The binder in this tutorial covers the end of a helix and the loop that follows it, along with neighboring strand residues and the C-terminal tail of its target, the bacterial UPF0235 protein DD714_01125. The binder is a nanobody (VHH), and each chain is numbered sequentially. Every complex here is a computed model, so the outcomes are predictions rather than measurements.

Target: MGLHVRVTPRAKRAAVERLADGGLRVRVTQPPEDGRANAAVIELVAAHFGVPRRAVTIVRGAASRQKLIEIRDG

Starting nanobody: QVQLQESGGGLVQAGGSLRLSCTTSGFGNSLSGVSWFRQAPGEEREFVGRIIVDDGLIRYADSVKGRFTISRDNAKNTFYLQMNSLKTEDTAVYYCAAFSKDDFRTYWGQGTQVTVSS

At the start, the nanobody's CDR2 meets target Met1, Arg18, His48, Phe49 and Asp73, and its framework Phe47 also rests on Asp73. CDR1 reaches target Ala47, while CDR3 lays Phe99 and Phe104 over the helix and loop. Each trial makes one mutation in the template, the best design so far.

## Trial 1: D54Q

What happens when the nanobody's Asp54, in CDR2, becomes a longer, neutral glutamine?

Result: D54Q is predicted to improve binding and joins the template. Aspartate only grazes target His48, whereas glutamine lies against it and hydrogen-bonds to both His48 and the backbone of target Val16. Either these contacts or the removal of aspartate could account for the gain.

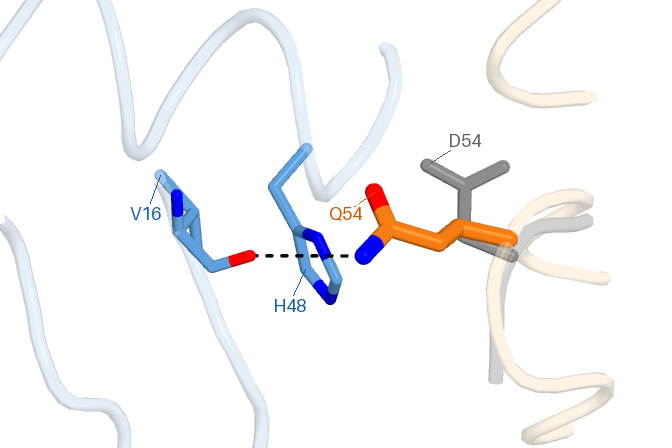
D54Q beside target Val16 and His48, with the old side chain gray, the new one orange and target residues blue. Only one of the repeated predictions is pictured each time, with dashes for its possible hydrogen bonds; some don't hold up in repeat predictions, and the text doesn't count them.

## Trial 2: Q54A

How does a small alanine compare at the same position?

Result: Q54A ranks about level with the template, which keeps glutamine. Alanine gives up the hydrogen bonds and only brushes target His48. This suggests that the previous gain owes more to removing aspartate than to glutamine's bonds.

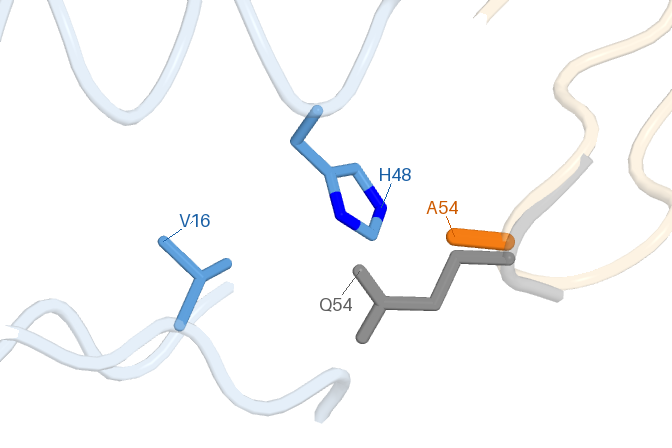
Q54A with target Val16 and His48.

## Trial 3: L57F

What does an aromatic ring do in place of the nanobody's Leu57, in CDR2?

Result: Predicted affinity increases with L57F, and the mutation is carried forward. Leucine hardly reaches target Phe49, while phenylalanine settles against target Met1 and Arg18. Its broad face probably suits these long, flexible side chains.

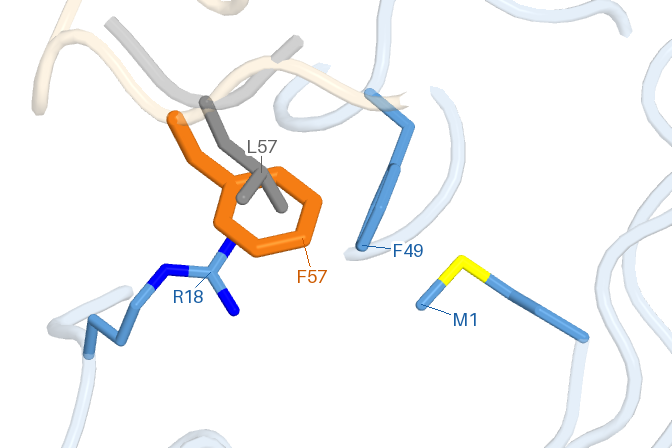
L57F with target Met1, Arg18 and Phe49.

## Trial 4: S100V

How does the nanobody respond when Ser100, in CDR3, becomes valine?

Result: S100V scores far below the template. Serine has no consistent contact with the target, and the variant cannot be placed reliably, so contacts do not explain the drop. A branched side chain might distort the loop that carries binder Phe99 and Phe104.

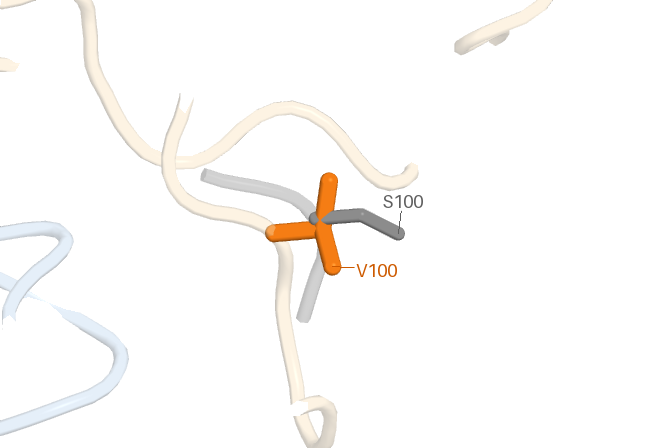
S100V overlaid on the template's pose, with no target residue near enough to draw.

## Trial 5: Q54W

What if the nanobody's Gln54 becomes a large tryptophan?

Result: The Q54W variant is expected to be a weaker binder. The ring touches target Val16, Glu17, Arg18 and His48, but glutamine's hydrogen bonds disappear. Binder Ile52 also loses contact with His48, and binder Asp55 loses its hydrogen bond to His48 and its packing against Arg18. Disturbing these neighbors may outweigh new contacts elsewhere with target Ala47, Val51 and Pro52.

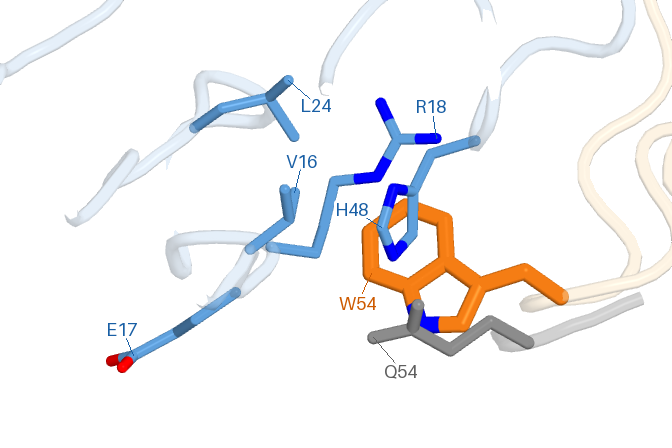
Q54W with target Val16, Glu17, Arg18, Leu24 and His48.

## Trial 6: R50N

What follows from exchanging the nanobody's Arg50, in CDR2, for a polar asparagine?

Result: R50N ranks far lower than the template. Arginine forms a salt bridge with target Asp73 and a hydrogen bond to its backbone, while the variant has no dependable binding position. Asparagine lacks the charge and is probably too short to substitute.

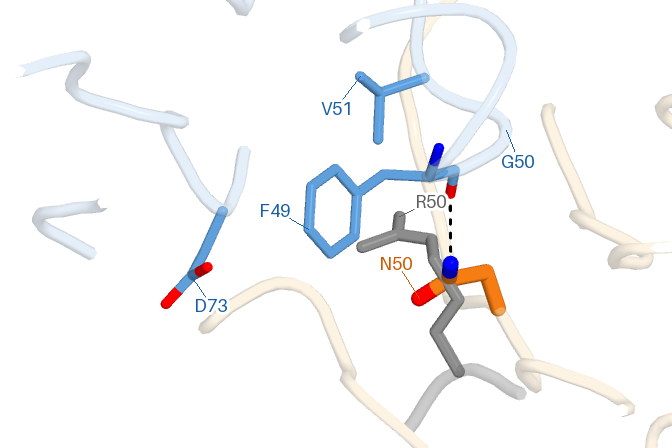
R50N with target Phe49, Gly50, Val51 and Asp73.

## Trial 7: R50I

And how does a hydrophobic isoleucine fare there?

Result: Predicted affinity decreases sharply with R50I, and the arrangement of the complex is again uncertain. Isoleucine can offer target Asp73 neither a positive charge nor a side-chain hydrogen bond, which likely explains the loss.

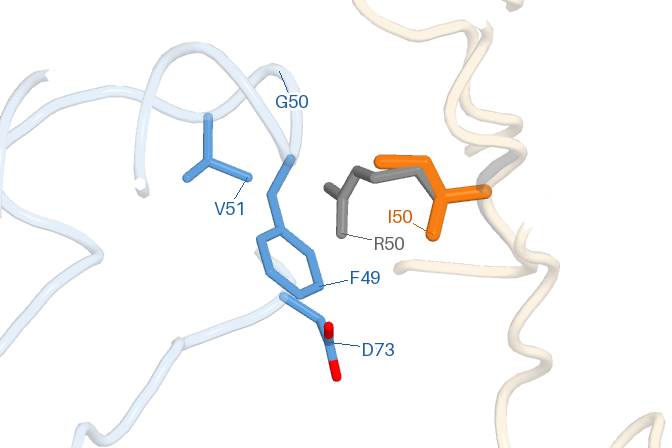
R50I overlaid on the template's pose, with target Phe49, Gly50, Val51 and Asp73.

## Trial 8: D55Y

What is the effect of tyrosine in place of the nanobody's Asp55, in CDR2?

Result: D55Y is predicted to impair binding severely. Aspartate lies against target Arg18, pairs with its charge and hydrogen-bonds to target His48. No convincing complex emerges with tyrosine, plausibly because a bulky, neutral ring cannot fill that compact, charged role.

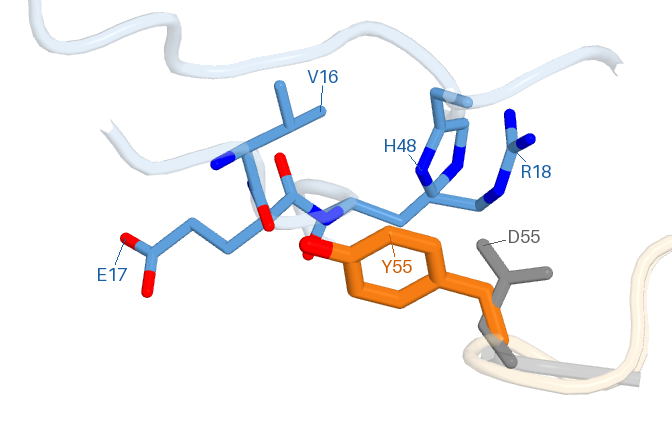
D55Y overlaid on the template's pose, with target Val16, Glu17, Arg18 and His48.

## Trial 9: S32H

In CDR1, what happens when the nanobody's Ser32 becomes histidine?

Result: S32H scores far below the template. Serine hydrogen-bonds to the backbone of target Ala47, near the end of the helix. The histidine variant has no trustworthy placement, perhaps because the ring needs more room than this close approach allows.

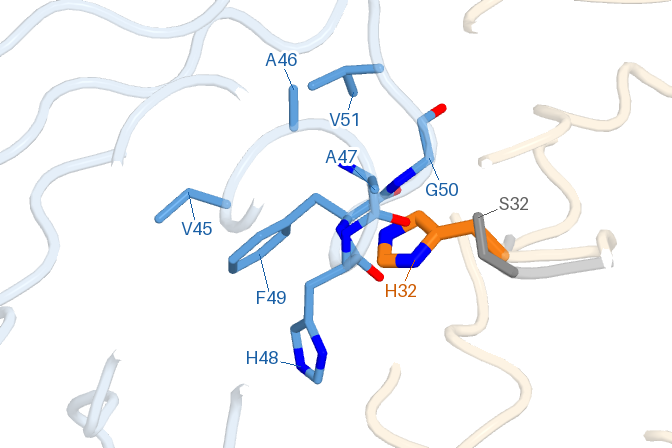
S32H overlaid on the template's pose, with target Val45 through Val51.

## Trial 10: Q54G

How does the design fare with glycine replacing the nanobody's Gln54?

Result: Q54G ranks lower. Glutamine's contacts with target Val16 and His48 vanish, although binder Asp55 gains packing against His48. Since alanine gives up the same hydrogen bonds at no evident cost, glycine's flexibility or its lack of any side chain is the likelier cause.

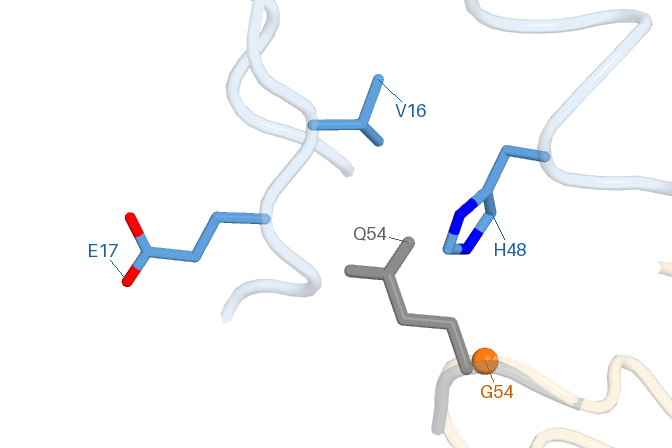
Q54G with target Val16, Glu17 and His48.

## Trial 11: I52V

What does shortening the nanobody's Ile52, in CDR2, to valine do?

Result: I52V scores above the template and becomes part of it. Both side chains sit against target His48 and Phe49, but binder Arg50 now also touches target Val51, and binder Phe57 reaches target Phe49. The smaller residue may let its neighbors settle closer.

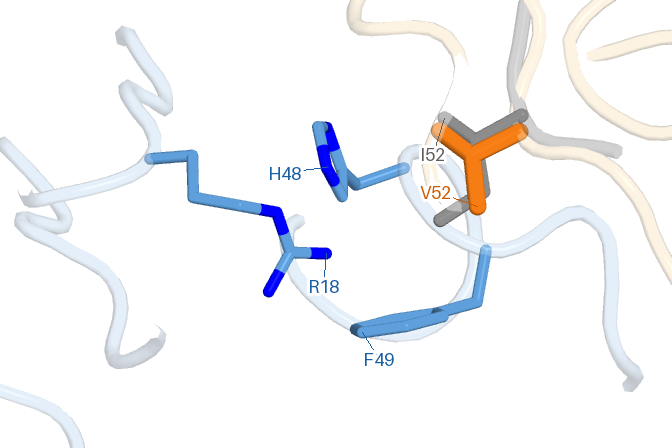
I52V with target Arg18, His48 and Phe49.

## Trial 12: R50W

How does tryptophan compare with the nanobody's Arg50?

Result: The R50W variant is expected to be a much weaker binder. Arginine now rests on target Val51 as well as bonding with target Asp73, whereas tryptophan leaves the complex poorly defined. With polar, aliphatic and aromatic replacements all faring badly, arginine's charge and reach appear to matter most.

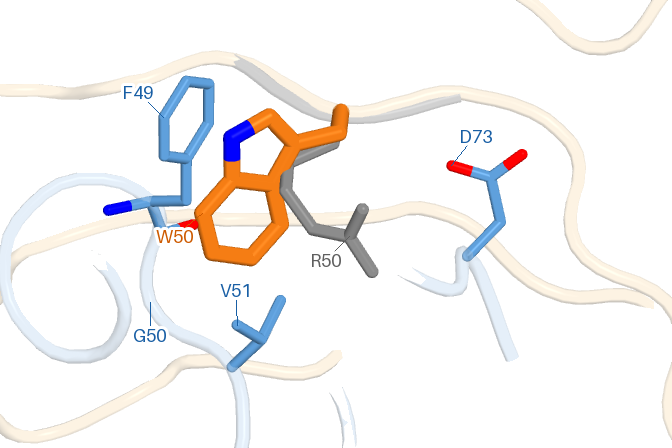
R50W overlaid on the template's pose, with target Phe49, Gly50, Val51 and Asp73.

## Trial 13: S32A

What if the nanobody's Ser32 becomes an alanine of similar size?

Result: Predicted affinity decreases with S32A. The hydrogen bond to the backbone of target Ala47 gives way to faint contact with target Ala47, His48 and Gly50. Crowding is unlikely with alanine, so the hydroxyl itself seems to contribute.

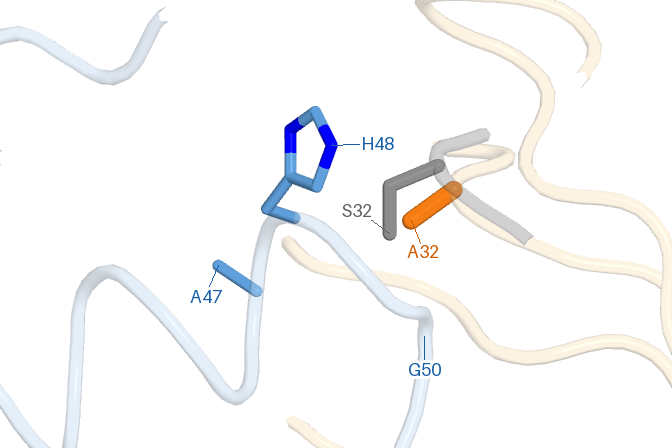
S32A with target Ala47, His48 and Gly50.

## Trial 14: F99M

How does methionine perform in place of the nanobody's Phe99, in CDR3?

Result: F99M ranks lower than the template. Both residues cover target Gly50 and Val51, so the contacts alone do not explain the difference. A flat, rigid ring may fit the exposed backbone at glycine better than a flexible chain does.

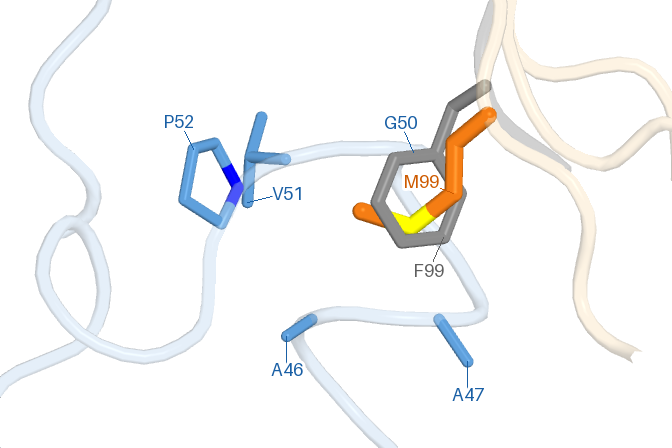
F99M with target Ala46, Ala47, Gly50, Val51 and Pro52.

## Trial 15: F99S

What about a small, polar serine at that position?

Result: F99S is predicted to impair binding greatly. Serine still touches target Gly50 and adds a hydrogen bond to its backbone, but it no longer reaches target Val51. That bond apparently cannot replace the nonpolar coverage that methionine partly preserves.

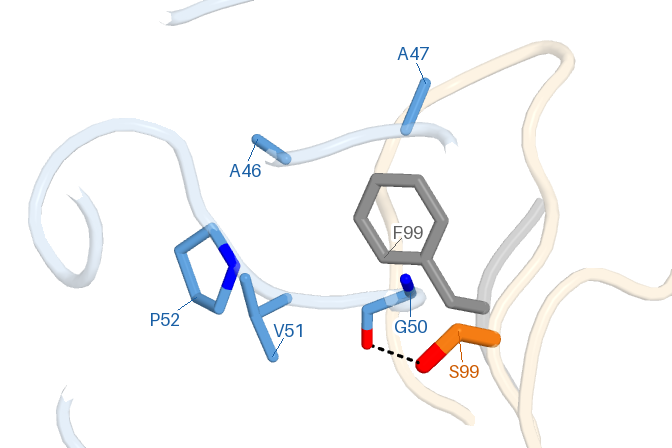
F99S with target Ala46, Ala47, Gly50, Val51 and Pro52.

## Trial 16: S32N

What happens when the nanobody's Ser32 becomes asparagine, another hydrogen-bonding residue?

Result: S32N scores far below the template. The hydrogen bond moves from the backbone of target Ala47 to that of His48. Binder Phe99 gains contact with Ala47, while binder Phe104 loses target Ala46. The longer side chain may unsettle the fit along the helix.

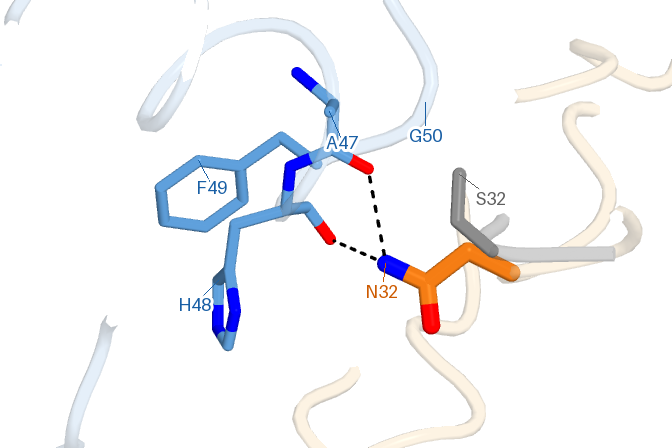
S32N with target Ala47, His48, Phe49 and Gly50.

## Trial 17: F57S

How does serine compare with the nanobody's Phe57, in CDR2?

Result: Predicted affinity decreases steeply with F57S. The ring spans target Met1, Arg18 and Phe49, whereas serine makes no lasting contact. The nanobody shifts, and its Asp55 and Phe104 lose their packing against target Arg18 and Ala46, respectively. The ring therefore seems to help seat the wider interface.

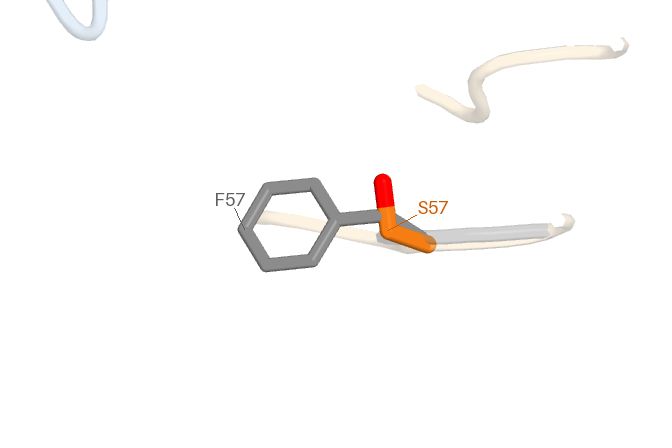
F57S with the template overlaid on the variant's pose and no target residue near enough to draw.

## What the target wants from a binder

The best design carries I52V, D54Q and L57F. It ranks far higher than the starting nanobody, and its interface is modelled with confidence.

Final nanobody: QVQLQESGGGLVQAGGSLRLSCTTSGFGNSLSGVSWFRQAPGEEREFVGRIVVQDGFIRYADSVKGRFTISRDNAKNTFYLQMNSLKTEDTAVYYCAAFSKDDFRTYWGQGTQVTVSS

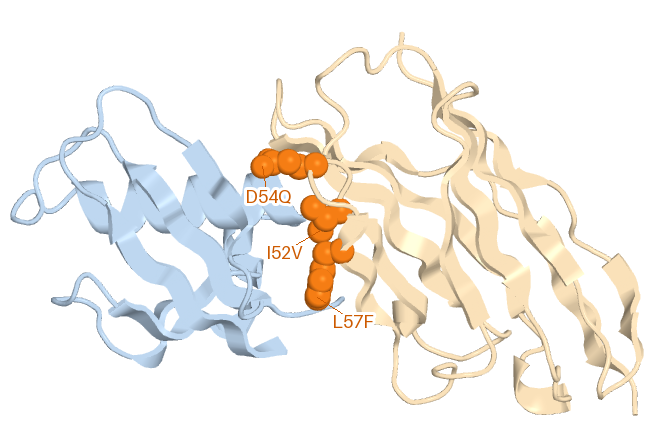
The final complex, with the target pale blue, the nanobody pale orange and the side chains changed by I52V, D54Q and L57F as orange spheres.

The predictions favor complementary charges around a closely fitted nonpolar center. Binder Arg50 and Arg59 pair with target Asp73, and binder Asp55 pairs with target Arg18. Between them, the preferred binder residues are a compact valine at 52 against target His48 and Phe49, and an aromatic ring at 57 across target Met1, Arg18 and Phe49. At the helix end and loop, they are a small serine at 32, bonding to the backbone of target Ala47, and phenylalanine at 99, over target Gly50 and Val51.

Binder position 54 does about equally well with glutamine or alanine. Binder Phe104 covers the helix, and framework Phe37 and Phe47 meet the target's tail, but these residues, like Arg59, are untested.

In the binder, the predictions argue against neutral replacements at 50 or 55, larger residues or loss of the hydroxyl at 32, and giving up the rings at 57 or 99. They also disfavor valine at 100, and aspartate, glycine or tryptophan at 54.